Reshaping a nanobody against a DUF222 protein

The target is a DUF222 domain-containing protein from Mycobacteriaceae.

Target sequence: MELPQYPQPIEVASNDRSITVGVNAWGQPTGVQLTEDARRLAGAELAARIKALYEIAKTAALAVHNVEHHRETKTWMPSWPTANHVETLLRGLTF

Starting nanobody sequence: EVQLVESGGGLVQPGGSLRLSCAASGRLFSLYSMAWYRQAPGKGRELVAGIAPDDDTIYADSVKGRFTISRDNAKNTLYLQMNSLRPEDTAVYYCAALAGVDSDDEDYWDSSVNYWGQGTLVTVSS

Structure prediction before any mutation:
């Protein structure tokens, strides 16, 4: 019952910006944007890239919830991600 | 990767005001703590003001009541409103982003900064 409304969707793009995925505050997909370069990828490779970006976007959505939890309670949920976890995932992105 | 670009510095008389801006590029600006640091000639870099992702703020004693930090997450922009400027405020001002979580502690703001801007010069002189 503690899922706050957020003013903006969460979007995560690949480093080359060929793929952008979006999620809402609950981590549900809101869309995928592909360039022509992404559309030329083999289907299995494209699917793997989209999935990786969605995992990052879902992690970021939960991190936003952790920020709101901290605003409300002045404590962090230790099992929820923070900016450090999201940063680690983004730095690990190879596409 | 977050890139930070400061603007708004310049020459101003004592008692004057300036507003610094820091434009952030990159993903998920709203998750980072943001801060302004400054470095006067011949001195070390010091925290001026910080703002946590939940909008809690901290200020150096030397600027309390004169400076106001704020952020606009929709525009990925950090601001510093500087009023009642003094010659000792002369410095290069740096925008910074921090991914850590213990923003309530002054030692956190002195620890690892994840990204730095290039700096903008503020000169307060008669």
């Amino acid at each position: 019952m503690e899922l706050p409304q957020y003013p903006q969707p969460i979007e995560v793009a690949s480093n080359d910006r060929s793929i952008t995925v979006g999620v809402n505050a609950w981590g549900q997909p809101t869309g995928v944007q592909l360039t022509e370069d992404a559309r030329r990828l083999a289907g299995a490779e494209l699917a793997a890239r989209i999935k990786a970006l969605y995992e990052i976007a879902k992690t970021a959505a939960l991190a936003v919830h952790n920020v709101e939890h901290h605003r409300e309670t002045k404590t962090w949920m230790p099992s929820w991600p923070t900016a450090n976890h999201v940063e680690t995932l983004l730095r690990g992105l190879t596409f | 990767e977050v890139q930070l670009v400061e603007s708004g510095g310049g020459l101003v008389q004592p008692g004057g005001s300036l507003r610094l801006s820091c434009a952030a590029s990159g993903r998920l600006f709203s998750l980072y703590s943001m801060a302004w640091y400054r470095q006067a000639p011949g001195k070390g870099r010091e925290l001026v003001a910080g703002i946590a992702p939940d909008d809690d703020t901290i200020y150096a004693d030397s600027v309390k009541g004169r400076f106001t930090i704020s952020r606009d997450n929709a525009k990925n922009t950090l601001y510093l409103q500087m009023n009642s400027l003094r010659p000792e405020d002369t410095a290069v001002y740096y925008c910074a982003a921090l991914a850590g979580v213990d923003s309530d502690d002054e030692d956190y703001w002195d620890s690892s900064v994840n990204y730095w801007g290039q700096g903008t010069l503020v000169t307060v002189s008669s």

All the structures and binding outcomes here come from computation, and none has been measured.

The first candidate carries p.Tyr115Lys in the nanobody's CDR3 loop, and the predicted result is a loss of binding relative to the starting design. A flexible, positive side chain replaces an aromatic ring, but neither design has a reliable pose on the target, so contacts cannot explain the loss. The starting design remains the baseline, the best design so far, on which each new candidate is built.

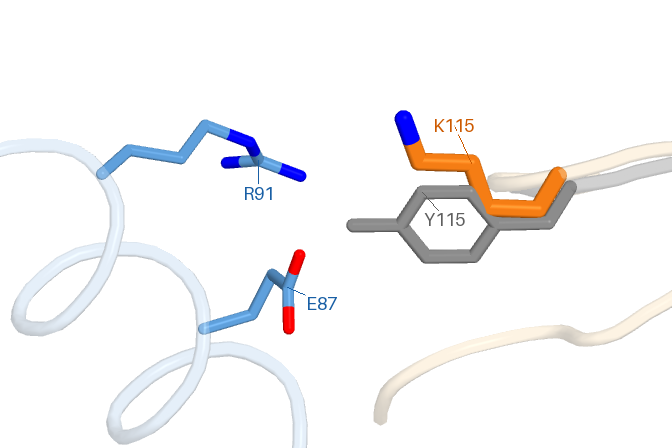
Close-up of p.Tyr115Lys, with the old side chain in gray, the new one in orange, and target residues Glu87 and Arg91 in blue. These views use one predicted model apiece and draw its polar contacts as dashes; the text counts only contacts that most of the models share.

If I had to sum up the prediction for p.Asp55Gly + p.Ala99Pro + p.Asp104Tyr in a word, it would be worse. CDR2 and CDR3 each give up a negative charge, and proline constrains the CDR3 backbone. The pose is still uncertain, and no single substitution can be blamed.

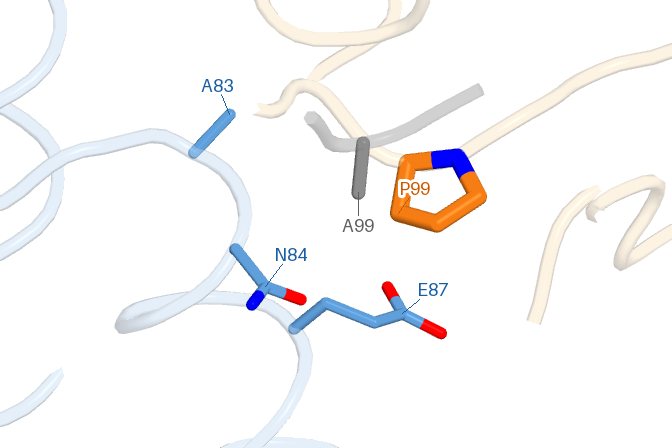
The p.Ala99Pro substitution, with target Ala83, Asn84 and Glu87.

With p.Leu28Ile + p.Asp55Gly, the binder's predicted affinity holds roughly steady. One substitution reshapes a hydrophobic side chain in CDR1, and the other removes an acidic one from CDR2. The nanobody still finds no definite position, and neither is kept.

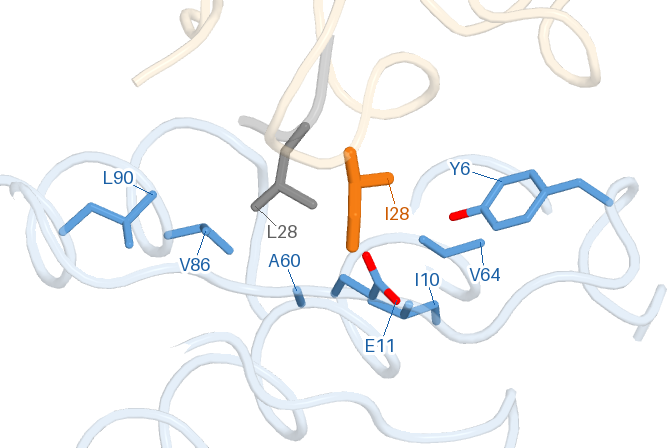
The p.Leu28Ile substitution, with target residues including Ile10, Ala60 and Val64.

Computed affinity following p.Asp54Gln + p.Gly100His turns out lower. CDR2 loses a charge, while CDR3 trades flexible glycine for a residue with a ring. Without a trustworthy pose, the cause stays open.

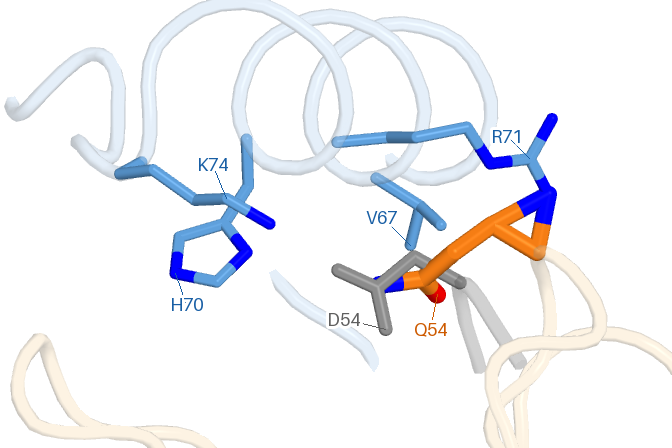
The p.Asp54Gln substitution, with target Val67, His70, Arg71 and Lys74.

Setting p.Asp54Leu against the baseline, the predicted advantage goes to the baseline. Leucine branches like aspartate but is hydrophobic, so this CDR2 position may prefer a polar or charged group. There are no dependable contacts to confirm that.

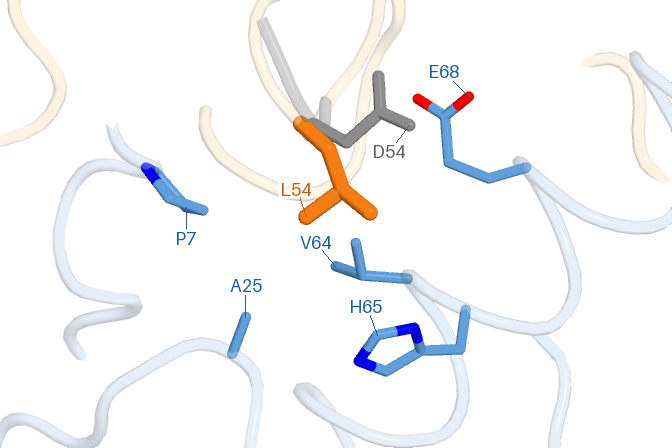
The p.Asp54Leu substitution, with the old binder laid onto the new pose and target Pro7, Ala25, Val64, His65 and Glu68 drawn.

For p.Asp56Glu, the computed binding result is near parity with the baseline. The CDR2 side chain keeps its negative charge and grows by one carbon. The pose remains unresolved, and aspartate stays.

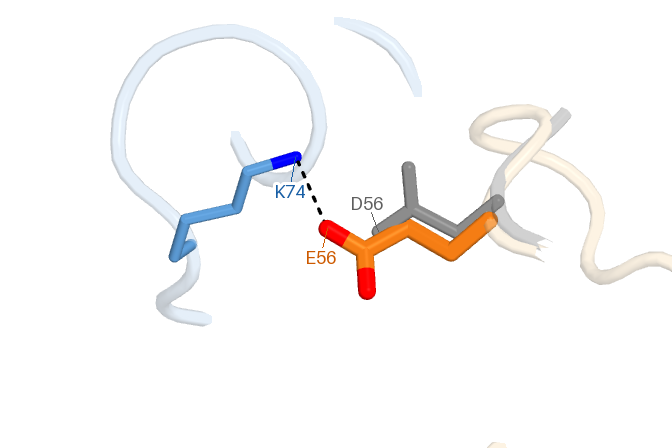
The p.Asp56Glu substitution, with target Lys74.

Summed up briefly, the prediction for p.Ser30Phe is far better. The nanobody now has a well-defined pose, with the new CDR1 ring nestled against target Tyr6, Pro7, Ile10 and Val64. These residues bring a loop, a strand and a helix together into a hydrophobic patch. Small, polar serine has little to offer such a surface, whereas phenylalanine can cover it and probably anchors the binder there. This candidate becomes the baseline.

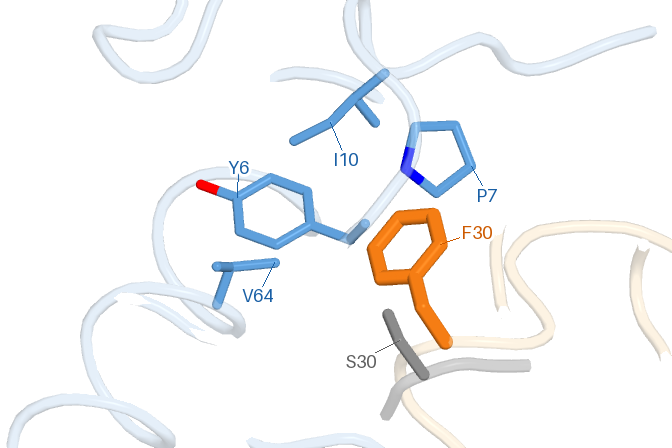
The p.Ser30Phe substitution, with target Tyr6, Pro7, Ile10 and Val64.

When the binder takes p.Leu31Ile + p.Tyr32Leu + p.Tyr115Phe, its predicted affinity falls sharply. In the baseline, CDR1's Leu31 lies against target Ala60, Ala63, Val64, Ala83 and Val86, while binder Tyr32 and Tyr115 both hydrogen-bond to target Glu87. The candidate has no reliable pose. Removing both tyrosine hydroxyls plausibly leaves that glutamate short of partners, though isoleucine's different branching may also fit the helices poorly.

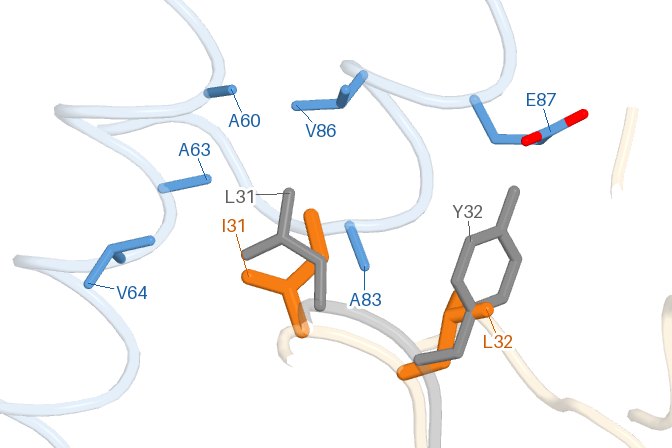
The p.Leu31Ile + p.Tyr32Leu substitutions, with target residues including Ala60, Val64, Val86 and Glu87.

Modelled affinity after p.Pro53Ala + p.Asp54Pro comes out much lower. In the baseline's CDR2, Pro53 touches target Val67, and Asp54 hydrogen-bonds to target His70 while resting against Arg71. Moving the proline along by one position leaves the pose undefined. Proline at 54 has no polar side chain and could distort the loop, but this pair does not separate the two substitutions.

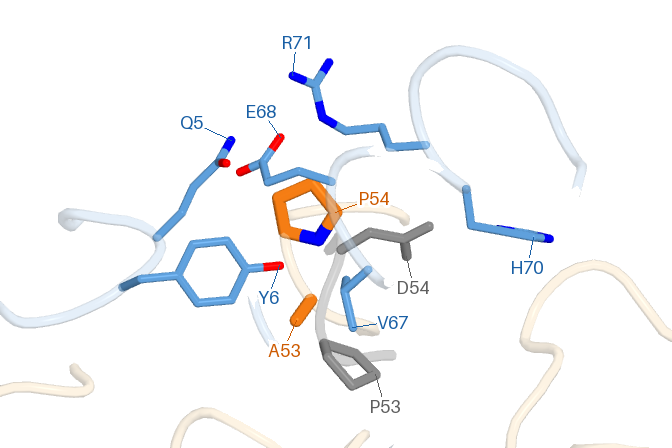
The p.Pro53Ala + p.Asp54Pro substitutions, with target residues including Val67, His70 and Arg71.

Between p.Pro53Ala + p.Asp102Gln + p.Tyr108Glu and the baseline, predicted binding favors the candidate. Binder Ala53 keeps the contact with target Val67. In CDR3, Asp102 had no lasting contact, but Gln102 lies against target Trp76 and hydrogen-bonds to it through its own backbone. Binder position 108 has no steady partner before or after.

There is a trade: binder Val101 lets go of target Trp76 and Thr82, and binder Ala99 loses its packing against target Asn84. Neutral glutamine may suit the tryptophan ring better than charged aspartate, but the gain belongs to the trio, and all three enter the baseline. Since alanine is tolerated at 53 here, proline at 54 looks the likelier cause of the previous loss.

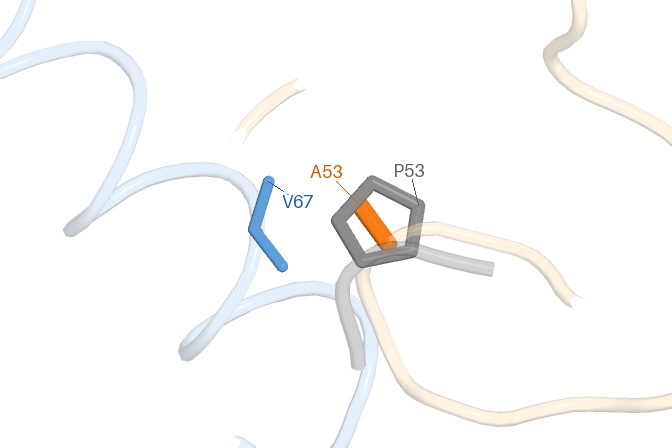
The p.Pro53Ala substitution, with target Val67.

Examining p.Phe30Ser + p.Ala53Pro + p.Gln102Glu gives a large predicted loss of binding relative to the baseline. The binder gives up the ring that covered the hydrophobic patch, regains proline beside target Val67, and puts a negative charge where glutamine met target Trp76. The pose becomes uncertain again. That fits every earlier design with Ser30, although the other two substitutions may contribute.

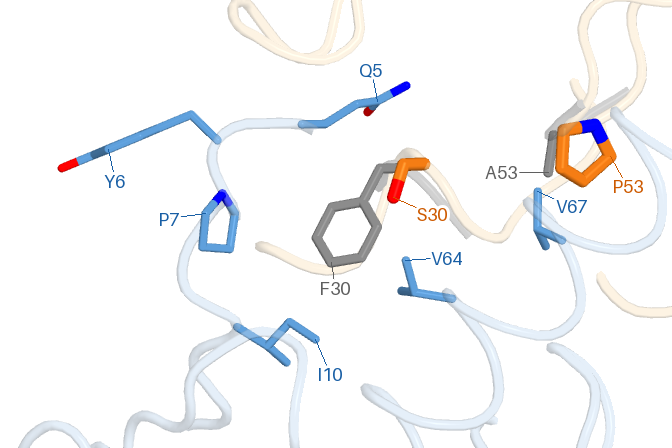
The p.Phe30Ser + p.Ala53Pro substitutions, with target residues including Tyr6, Pro7, Ile10, Val64 and Val67.

My short summary of the prediction for p.Leu31Phe + p.Tyr32Asn + p.Ala99Trp is far worse. Binder Ala99 had been tucked against target Ala83 and Glu87, close enough for a backbone-to-backbone hydrogen bond with Asn84. Tryptophan may be too bulky there, as may phenylalanine where binder Leu31 met the helices. Asparagine at 32 may also be too short to reach target Glu87. No clear pose survives to distinguish these possibilities.

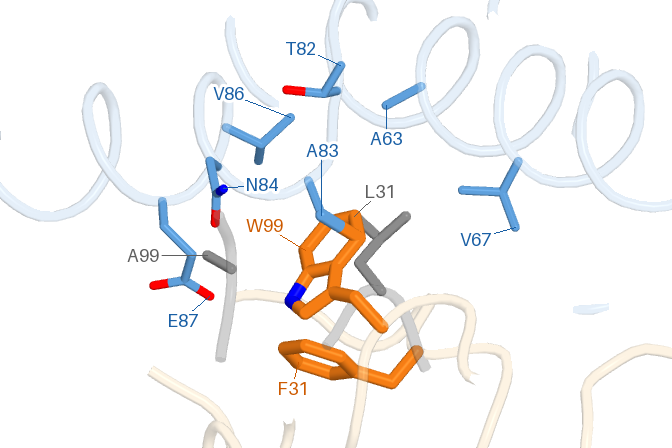
The p.Leu31Phe + p.Ala99Trp substitutions, with target residues including Ala63, Ala83, Asn84, Val86 and Glu87.

The binder is next modified through p.Asp56Arg + p.Ala99Val, and its expected affinity drops steeply. Binder Asp56 formed a salt bridge with target Lys74. Arginine reverses the charge, loses the bridge and only grazes target His70. Binder Val99 touches target Asn84 and Glu87 but lacks alanine's backbone hydrogen bond.

Elsewhere, binder Tyr32 stops packing against target Glu87, and binder Gln102 loses its hydrogen bond to target Trp76. Both the charge mismatch and a displaced CDR3 are plausible causes.

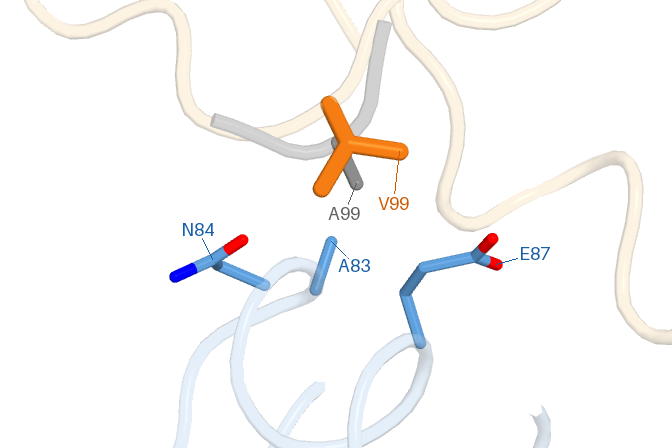
The p.Ala99Val substitution, with target Ala83, Asn84 and Glu87.

Predicted affinity following p.Phe30Leu + p.Gln102Phe turns out far lower. Binder Leu30 reaches only target Val64, leaving Tyr6, Pro7 and Ile10 behind, which suggests that the patch needs more than a hydrophobic side chain of any shape. Binder Phe102 still meets target Trp76, but without the backbone hydrogen bond.

In CDR1, Arg27 also shifts to target Glu11, losing its hydrogen bonds to Ala13 and Asn15 and its contact with Leu90. A new salt bridge from binder Asp54 to target Lys74 is not enough to compensate.

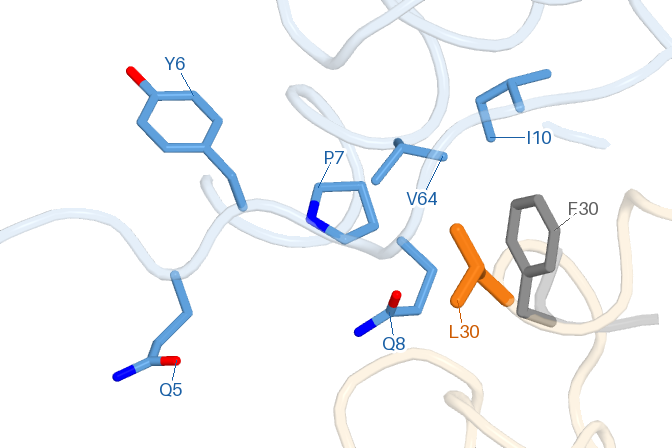
The p.Phe30Leu substitution, with target residues including Tyr6, Pro7, Ile10 and Val64.

In p.Arg27Phe + p.Phe30Tyr + p.Asn114Ser versus the baseline, the baseline has a large computed advantage. Binder Arg27 hydrogen-bonded to target Asn15 and the backbone of Ala13, which a phenylalanine side chain cannot do, and Phe27 finds no stable contact. Binder Tyr30 keeps most of the hydrophobic patch but misses target Ile10, perhaps because its hydroxyl is awkward to bury. CDR3 position 114 only brushes target Glu87 either way.

The losses spread along CDR1: Leu28 leaves target Val12, and both binder Leu28 and Leu31 leave target Ala60. The salt bridge from binder Asp54 to target Lys74 appears again without rescuing the candidate.

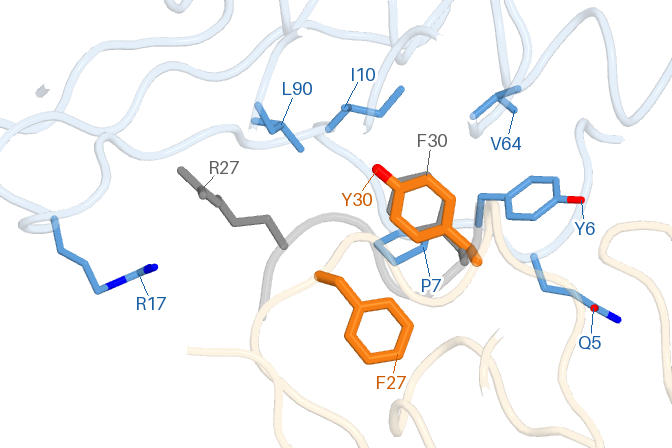
The p.Arg27Phe + p.Phe30Tyr substitutions, with target residues including Tyr6, Pro7, Ile10, Val64 and Leu90.

For p.Ala52Leu + p.Asp110Asn, the modelled binding result is a gain over the baseline. In CDR2, Ala52 had no steady contact, and leucine only just reaches target His70. CDR3 position 110 loses a negative charge but has no persistent target partner in either form. The contacts do not really explain the improvement. Both substitutions are carried into the new baseline.

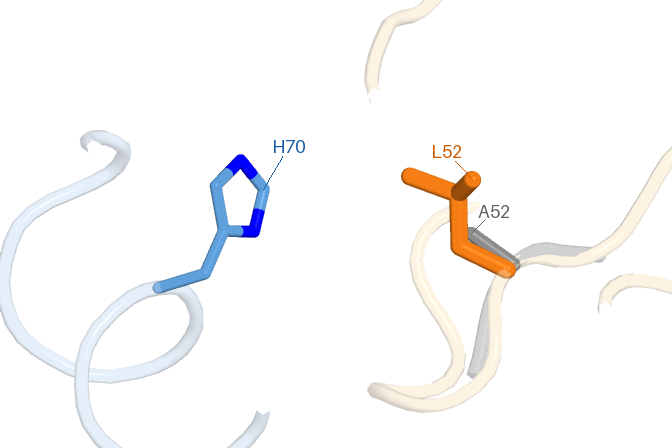
The p.Ala52Leu substitution, with target His70.

Put briefly, the prediction for p.Asp54Met + p.Asp55Trp + p.Tyr115His is much worse. Binder Met54 leans on target Val67 and Arg71 but forfeits aspartate's hydrogen bonds to His70 and Arg71. Binder Trp55 reaches target Pro4, where aspartate had only skimmed Arg71. Binder His115 keeps the hydrogen bond to target Glu87 but loses tyrosine's packing.

In CDR1, Arg27, Leu28 and Leu31 also lose packing against target Ala13, Ala60 and Ala63, respectively. The new hydrophobic contacts seem a poor exchange for what is lost.

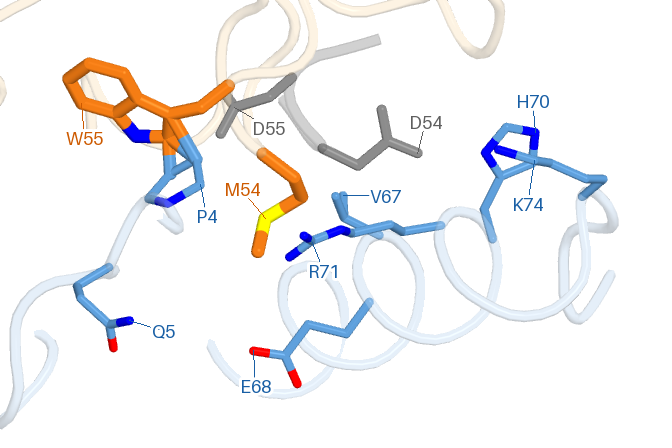
The p.Asp54Met + p.Asp55Trp substitutions, with target residues including Pro4, Val67, His70 and Arg71.

With p.Arg27Tyr + p.Tyr115Phe, the binder's computed affinity falls. Binder Tyr27 rests on target Glu11, Ala13 and Thr20 but makes none of arginine's hydrogen bonds. Binder Phe115 still lies against target Glu87 but has no hydroxyl to bond with it, and binder Leu28 loses touch with target Val12. Both substitutions retain some packing while giving up hydrogen bonds, which likely accounts for the decline.

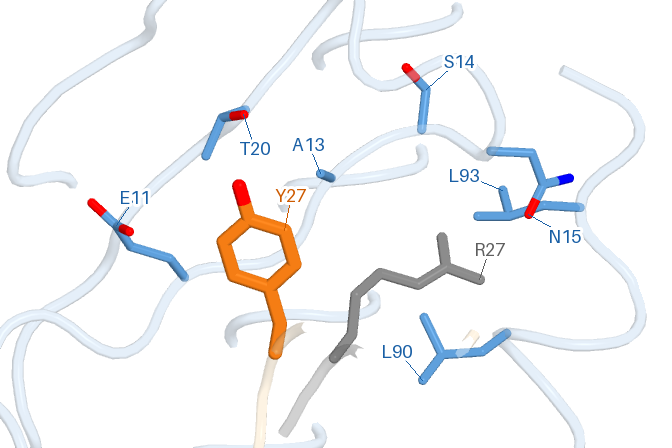
The p.Arg27Tyr substitution, with target residues including Glu11, Ala13, Asn15, Thr20 and Leu90.

Predicted affinity after p.Asp54Gln alone turns out lower. Like aspartate, glutamine hydrogen-bonds to target His70, sits against target Arg71 and bonds to it through the binder's backbone, so the contacts do not explain the difference. My inference is that a short, negative side chain suits the neighborhood of target Arg71 and Lys74. Consistent with this, every candidate that replaces Asp54 is predicted to do worse.

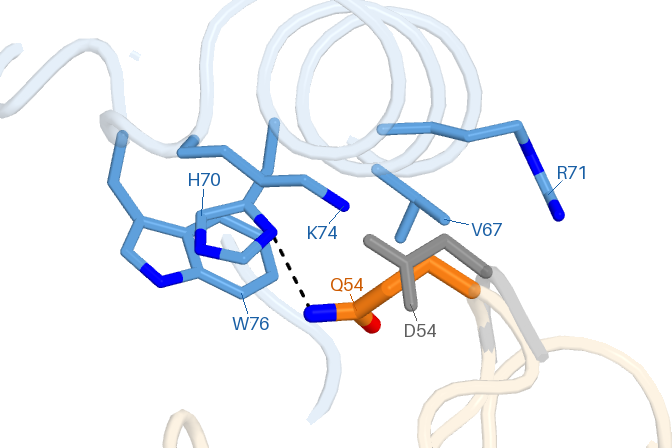
The p.Asp54Gln substitution, with target Val67, His70, Arg71, Lys74 and Trp76.

The best design overall carries p.Ser30Phe + p.Ala52Leu + p.Pro53Ala + p.Asp102Gln + p.Tyr108Glu + p.Asp110Asn. It is predicted to bind far better than the starting nanobody, with a confidently modelled interface.

Final sequence: EVQLVESGGGLVQPGGSLRLSCAASGRLFFLYSMAWYRQAPGKGRELVAGILADDDTIYADSVKGRFTISRDNAKNTLYLQMNSLRPEDTAVYYCAALAGVQSDDEDEWNSSVNYWGQGTLVTVSS

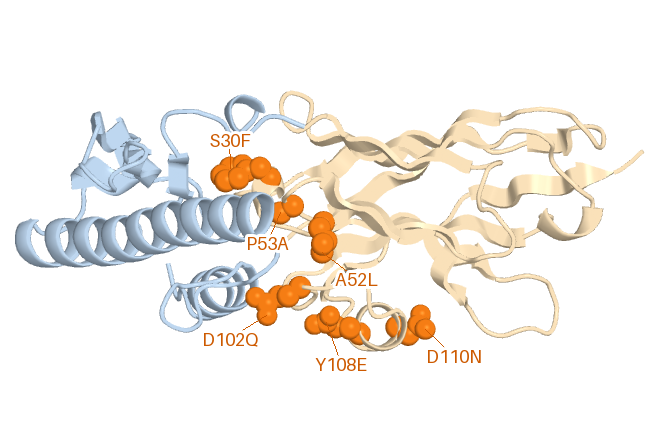
The whole final complex, with the target in pale blue, the binder in pale orange, and side chains that differ from the start as orange spheres.

What the predictions favor most clearly is a hydrophobic CDR1 built around Phe30, which covers target Tyr6, Pro7, Ile10 and Val64. Binder Leu28 and Leu31 extend that surface over nearby target alanines and valines. Around this core, they favor matched polar partners: binder Arg27 for target Asn15 and the Ala13 backbone, binder Tyr32 and Tyr115 for target Glu87, and binder Asp54 and Asp56 for the target's His70, Arg71 and Lys74. Small alanines at binder positions 53 and 99 fit close to the helices, and binder Gln102 meets target Trp76. Leu52, Glu108 and Asn110 come with improved binders but have no clear contact role.

The predictions argue against serine, leucine or tyrosine at binder position 30, aromatic rings at 27, extra bulk at 99, removing the hydroxyls at 32 and 115, and giving up the negative charges at 54 and 56. Only the preferences for Phe30 over serine, Asp54 over leucine or glutamine, and Tyr115 over lysine rest on single substitutions. The rest are inferred from combined changes, which together favor covering the hydrophobic patch while keeping the surrounding hydrogen bonds and charge pairing intact.